Engineer: The target is a DUF7344 domain-containing protein from Halobacteria: MTDDELPDDWAAPPTADEGTRRRLDALLSLLADRRRRDLLYHLETVELTDVGTLAPKVASVSEGASIDDISPDVLQQVQIDLVHVQLPKLADIGAIEYDRRSEMIRCRTLPPMLGQLVDCCRDIEAAET

The starting design is an 89-residue minibinder: GKLSPKEAKEMTKEIIEFLKSKREISEEELEKYINEIENQFSIEILEKYYDKGIVVGLENLEGDDEKIYVGELYQLYRFLKFLLEKKRQ

Structure prediction before any mutation:
Amino acid sequence: MTDDELPDDWAAPPTADEGTRRRLDALLSLLADRRRRDLLYHLETVELTDVGTLAPKVASVSEGASIDDISPDVLQQVQIDLVHVQLPKLADIGAIEYDRRSEMIRCRTLPPMLGQLVDCCRDIEAAET
Amino acid sequence: GKLSPKEAKEMTKEIIEFLKSKREISEEELEKYINEIENQFSIEILEKYYDKGIVVGLENLEGDDEKIYVGELYQLYRFLKFLLEKKRQ
């Protein structure tokens, strides 16, 4: 945020403060993961779920197989990833309320910046030519 | 409190729809449902069903068996208390 240090022909700097620009960086980094985007899209649709219901579905999509055909090892790996990585990250940015004890997951109205980014990602990924 | 699987099923469905709203939920709304569960059901019996694994998950509809909603109601009860605790922080 040092506009006076820019080259003379550099485009006018953004008006947003540094905290906003850092949050944008963090959200873009989080959204760079295809599996996390797909998880977020699903959670936005179902609005309320739990790990026991969610993990088989995530595993089924990941393997391209029926839930009944998912090996216990794959299911366990998906559960571990959800519980320890994906759900905490989504909770940290305010997208969901996740209670590890009950295993319940409630989707929130997304914070405005995240909502704009997610909408853009969803629109791009739904467009096929 | 006595166990009524039919009443547990109806309350479970009502609470699920309430929680699906995505909107900000007030402390008052959370207390209402927590109190309703505590007044109508024995928490110990709900917990017993949940601990036995008599649940199928929120999105599964395999259960015409009303007993699966008893365990589910316990899961919801714990979640409601989590949300209330979070609001009071």

Where do they meet?

Analyst: The binder's helix 4 lies across the target's strand residues D50, E97, D99, M104 and R106. Its helix 1 and the following loop reach target L48 and R106 through T109, while another loop sits by T49 and T53. All structures and binding outcomes here are computed predictions, not measurements.

Engineer: How does a binder with G to T at position 57 and F to T at position 79 fare against the start?

Analyst: It is predicted to fare far worse. Binder G57 only grazes the target, whereas F79 rests on target D99, M104 and R106. Threonine may be too small to replace that ring, but the variant has no reliable pose, and either mutation could be responsible.

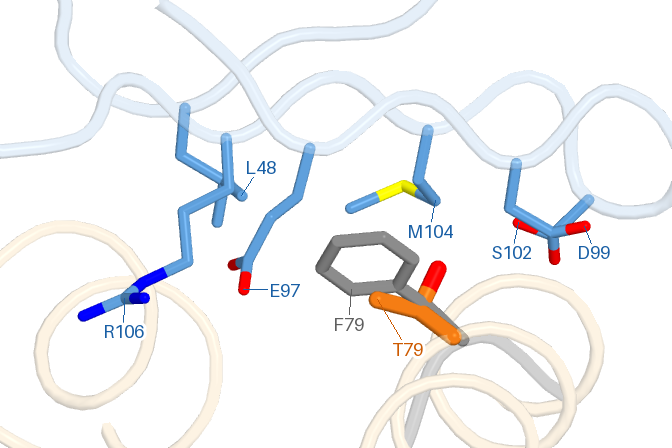
F to T at position 79, overlaid on the earlier pose near target D99, M104 and R106, with the old side chain gray, the new one orange and target residues blue. Here and below, any dashes link polar atoms that lie close in one sampled model; the text goes by what most predictions agree on, which may be fewer bonds.

Engineer: Do L to I at position 19 and R to K at position 78 give better affinity?

Analyst: No, predicted affinity is poorer. In helix 1, I19 still touches target L48 but stops packing against R106. K78 trades packing on target R101 for a bond to its backbone and contact with S102. Binder K22 also loses two hydrogen bonds, so isoleucine's branching may disturb the adjoining loop.

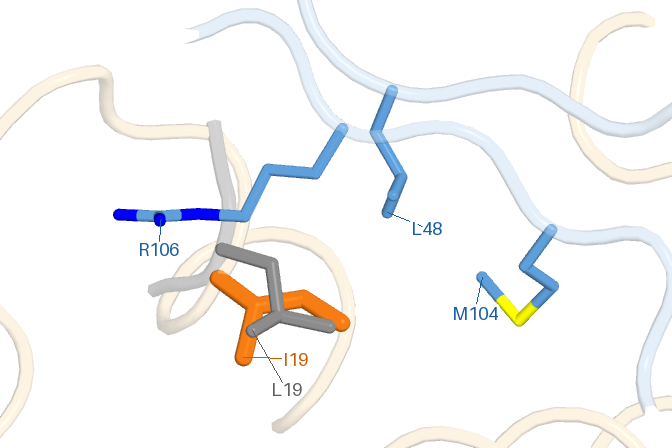
L to I at position 19, beside target L48, M104 and R106.

Engineer: Would E to L at position 24 and F to Y at position 79 compromise the hold?

Analyst: Yes, severely, in the prediction. Leucine cannot keep binder E24's salt bridge to target R108, and tyrosine adds a hydroxyl to a packed ring. Either could be costly, though the variant cannot be placed with confidence.

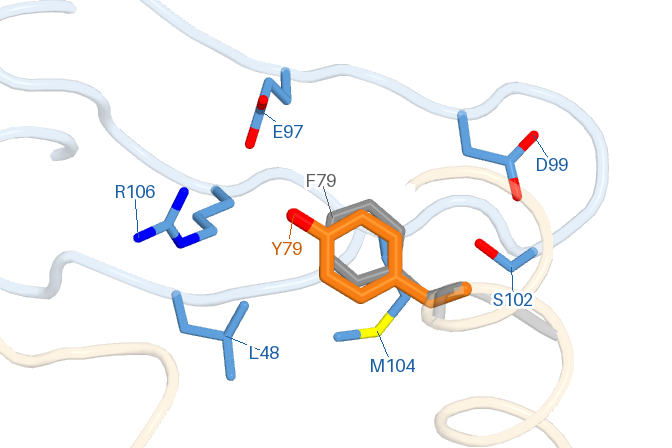
F to Y at position 79, overlaid on the earlier pose near target D99, M104 and R106.

Engineer: Do Y to E at position 50 and L to W at position 76 improve recognition?

Analyst: No, predicted recognition worsens sharply. Binder Y50 skims target S102, and L76 lies against target M104. Tryptophan might crowd that spot, but without a trustworthy pose the cause stays open.

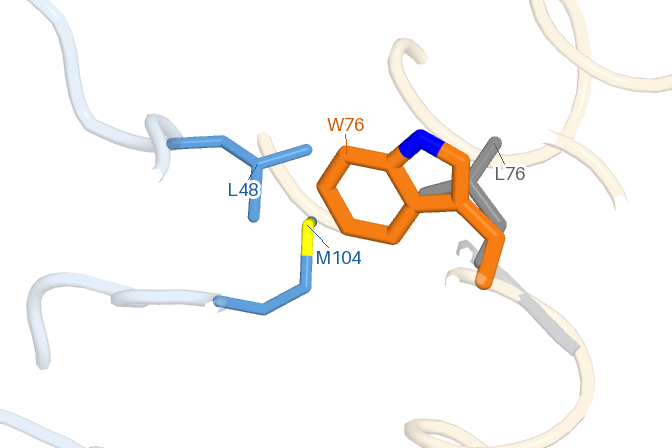
L to W at position 76, overlaid on the earlier pose near target L48 and M104.

Engineer: Is the design with L to M at position 58 and Q to K at position 75 a stronger binder?

Analyst: Yes, it is predicted to be stronger, and it becomes the running best. Binder Q75 hydrogen-bonds to target D50 and the S102 backbone; K75 instead makes a salt bridge with D50. M58 keeps the packing on target T49 and M104, while its backbone bond moves from T53 to D50. Pairing that acid with a positive charge plausibly helps, though neither mutation is tested alone.

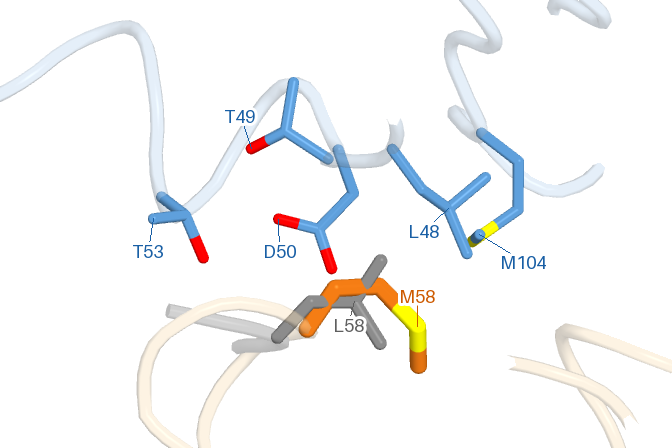
L to M at position 58, among target T49, D50, T53 and M104.

Engineer: On that new background, do F to Q at position 79 and L to S at position 83 tighten or loosen the complex?

Analyst: They loosen the modelled complex greatly, leaving no dependable pose. Binder F79 covers target D99, M104 and R106, and L83 leans on target E97. Two polar replacements probably strip helix 4 of useful nonpolar surface.

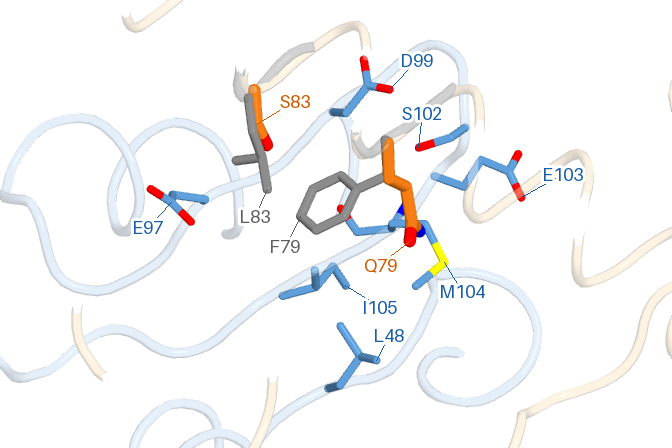
F to Q at position 79 and L to S at position 83, overlaid on the earlier pose near target E97, D99 and M104.

Engineer: How do E to H at position 59 and F to L at position 79 compare with the running best?

Analyst: They fare worse in the prediction. H59 hydrogen-bonds to target T53 but lacks the glutamate's salt bridge to K57 and contacts with V46 and T49. L79 reaches only target M104, suggesting that a hydrophobic side chain also needs breadth to span D99 and R106.

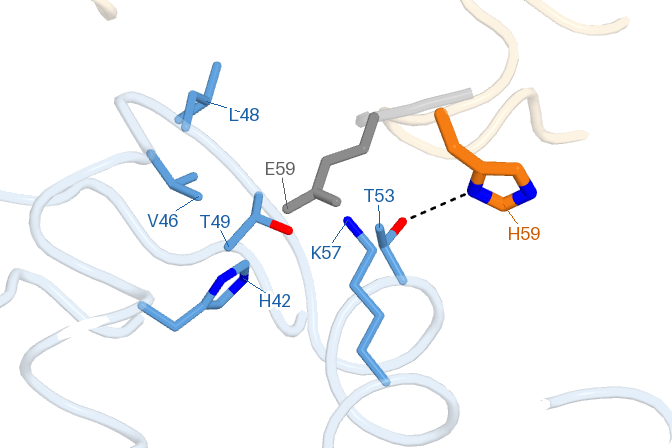
E to H at position 59, near target V46, T49, T53 and K57.

Engineer: Is affinity better with L to M at position 76 and F to R at position 82?

Analyst: No, computed affinity is poorer. M76 settles against target M104, which the leucine now only brushes. However, R82 touches just target D99, whereas the phenylalanine also meets Y98. Losing that aromatic contact may outweigh the gain.

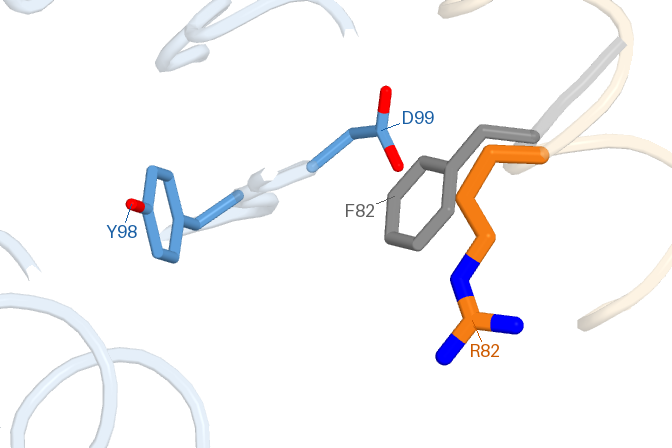
F to R at position 82, beside target Y98 and D99.

Engineer: Would I to E at position 45 and G to P at position 57 compromise the hold?

Analyst: Unlikely; the hold is predicted to tighten, and both mutations join the running best. P57 packs against target G52, where glycine only grazes D50 and T53, and proline may also stiffen the loop. Position 45, in helix 3, has no lasting target contact either way. Elsewhere, binder S21 gains hydrogen bonds to target R106 while binder E59 lets go of target V46 and T49, so the benefit may not be purely local.

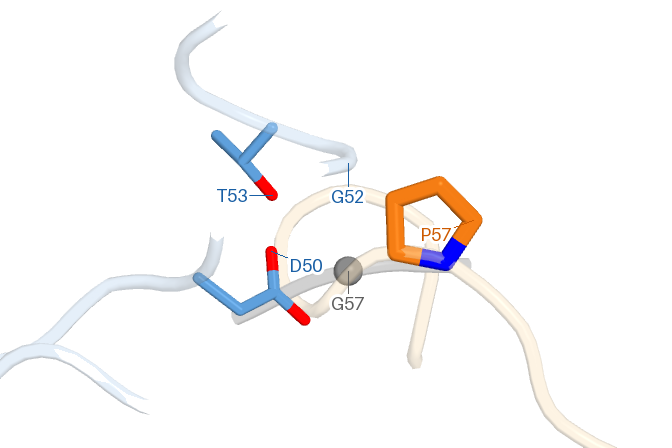
G to P at position 57, near target D50, G52 and T53.

Engineer: Does recognition improve with K to E at position 22 and V to L at position 70?

Analyst: No, modelled recognition worsens. Binder K22 bonds to the target's V46 backbone and lies against R108 and T109. E22 gives up those contacts and sits near target E47, where like charges may repel. Position 70 stays off the interface, though an indirect effect is possible.

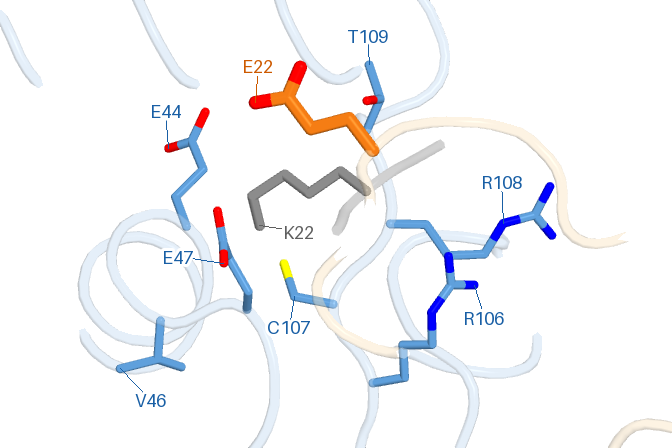
K to E at position 22, near target V46, E47, R108 and T109.

Engineer: Do Y to W at position 50 and R to D at position 78 make a stronger binder?

Analyst: No, it is predicted to be weaker. D78 turns a like-charge pairing with target R101 into a salt bridge, but is itself close to the target's acidic D99. W50 loses the tyrosine's hydrogen bond to the R101 backbone. Those costs may exceed what the bridge offers.

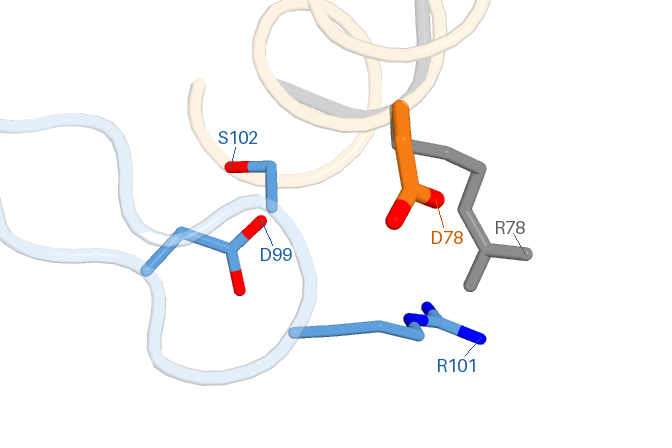
R to D at position 78, beside target D99, R101 and S102.

Engineer: Do I to V at position 25 and F to W at position 79 tighten or loosen the complex?

Analyst: They loosen it greatly in the model. W79 touches more of the target, adding L48, E97, Y98 and I105. Yet V25 scarcely reaches target R106, and binder L19 and S21 lose their backbone bonds to it. The larger ring may displace its neighbors, or the shorter valine may leave them unsupported.

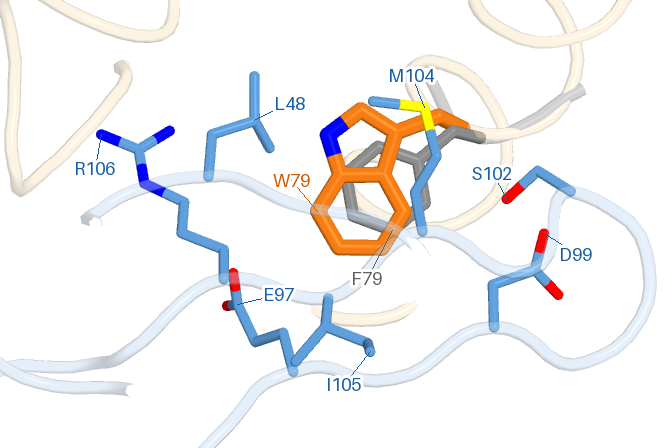
F to W at position 79, among target L48, E97, D99, M104 and R106.

Engineer: How does the design with M to L at position 11 and K to E at position 22 fare?

Analyst: About as well as the running best, by prediction, so it is not kept. Position 11 makes no steady target contact before or after. E22 again loses the lysine's contacts, but this time is not close to target E47. The lysine therefore looks dispensable, and the earlier setback may reflect the glutamate's placement or its partner mutation.

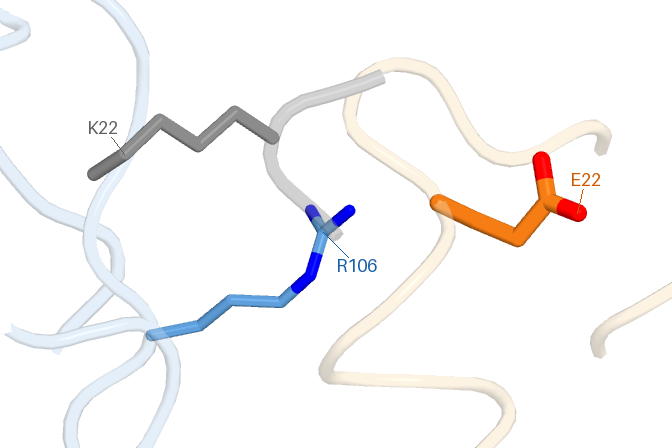
K to E at position 22 near target R106, with the old binder overlaid on the new pose.

Engineer: Do E to S at position 59 and G to A at position 63 give better affinity?

Analyst: No, expected affinity is about equal, and the running best stands. S59 keeps the packing and backbone bond with target T53 but drops the salt bridge to K57, suggesting that the bridge adds little. Position 63 stays clear of the target.

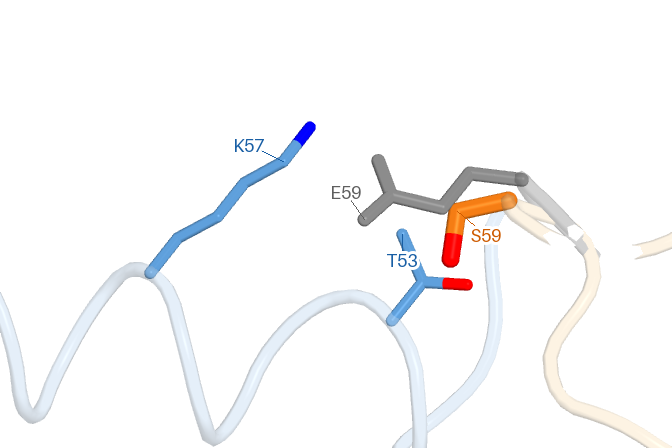
E to S at position 59, beside target T53 and K57.

Engineer: Would L to V at position 19 and I to F at position 25 compromise the hold?

Analyst: Yes, the predicted hold is much weaker. V19 still meets target L48, and F25 still meets target R106. However, binder positions 19 and 21 lose their hydrogen bonds to R106, while K22 gains one. The loop appears to rearrange, perhaps to accommodate the changed side-chain shapes.

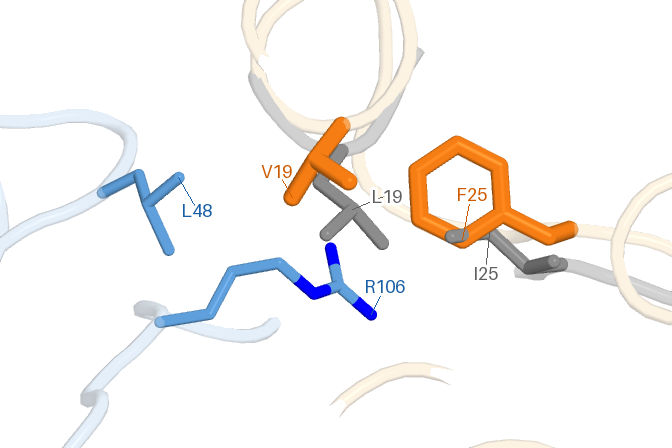
L to V at position 19 and I to F at position 25, near target L48 and R106.

Engineer: Do R to Q at position 23 and Y to W at position 74 improve recognition?

Analyst: No, computed recognition is essentially unchanged, so neither is kept. Q23 retains the backbone bond to target R106 and adds bonds to R108 and T109, perhaps offsetting binder S21's lost bonds to R106. Position 74 does not engage the target with either side chain.

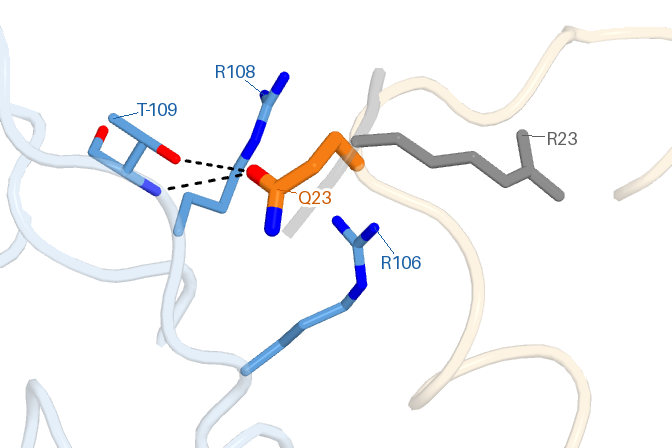
R to Q at position 23, beside target R106, R108 and T109.

Engineer: Which design is best overall?

Analyst: The one carrying I to E at position 45, G to P at position 57, L to M at position 58 and Q to K at position 75. It has a confidently modelled interface and is predicted to bind better than the start: GKLSPKEAKEMTKEIIEFLKSKREISEEELEKYINEIENQFSIEELEKYYDKGIVVPMENLEGDDEKIYVGELYKLYRFLKFLLEKKRQ

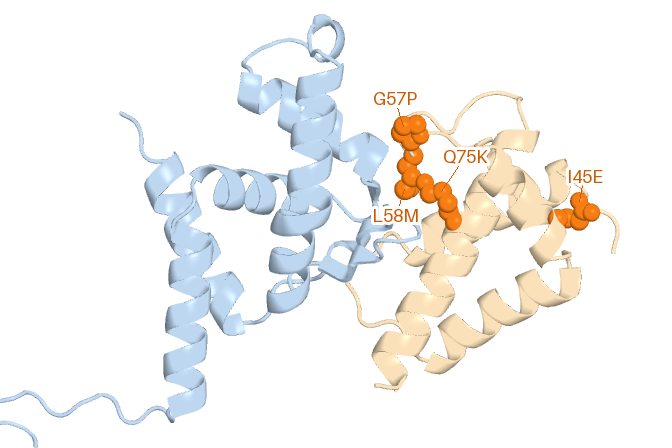
The final complex, with the target pale blue, the binder pale orange and the side chains that differ from the start as orange spheres.

Engineer: What does this target want from a binder?

Analyst: The predictions favor a nonpolar face on helix 4, with F79 over target D99, M104 and R106, F82 on target Y98, and L83 on target E97. They also favor binder K75 opposite target D50, alongside a loop carrying P57 and M58. Aliphatic L19 and I25 appear to support the binder's backbone bonds to target R106, while positions 23 and 59 tolerate other polar side chains.

The mutations come in pairs, so individual roles are inferred. Still, every design replacing binder F79, whether with something smaller, more polar or larger, is predicted to bind less well, as are both with a beta-branched residue at position 19. The predictions favor avoiding those changes, and keeping new acidic side chains away from target E47 and D99.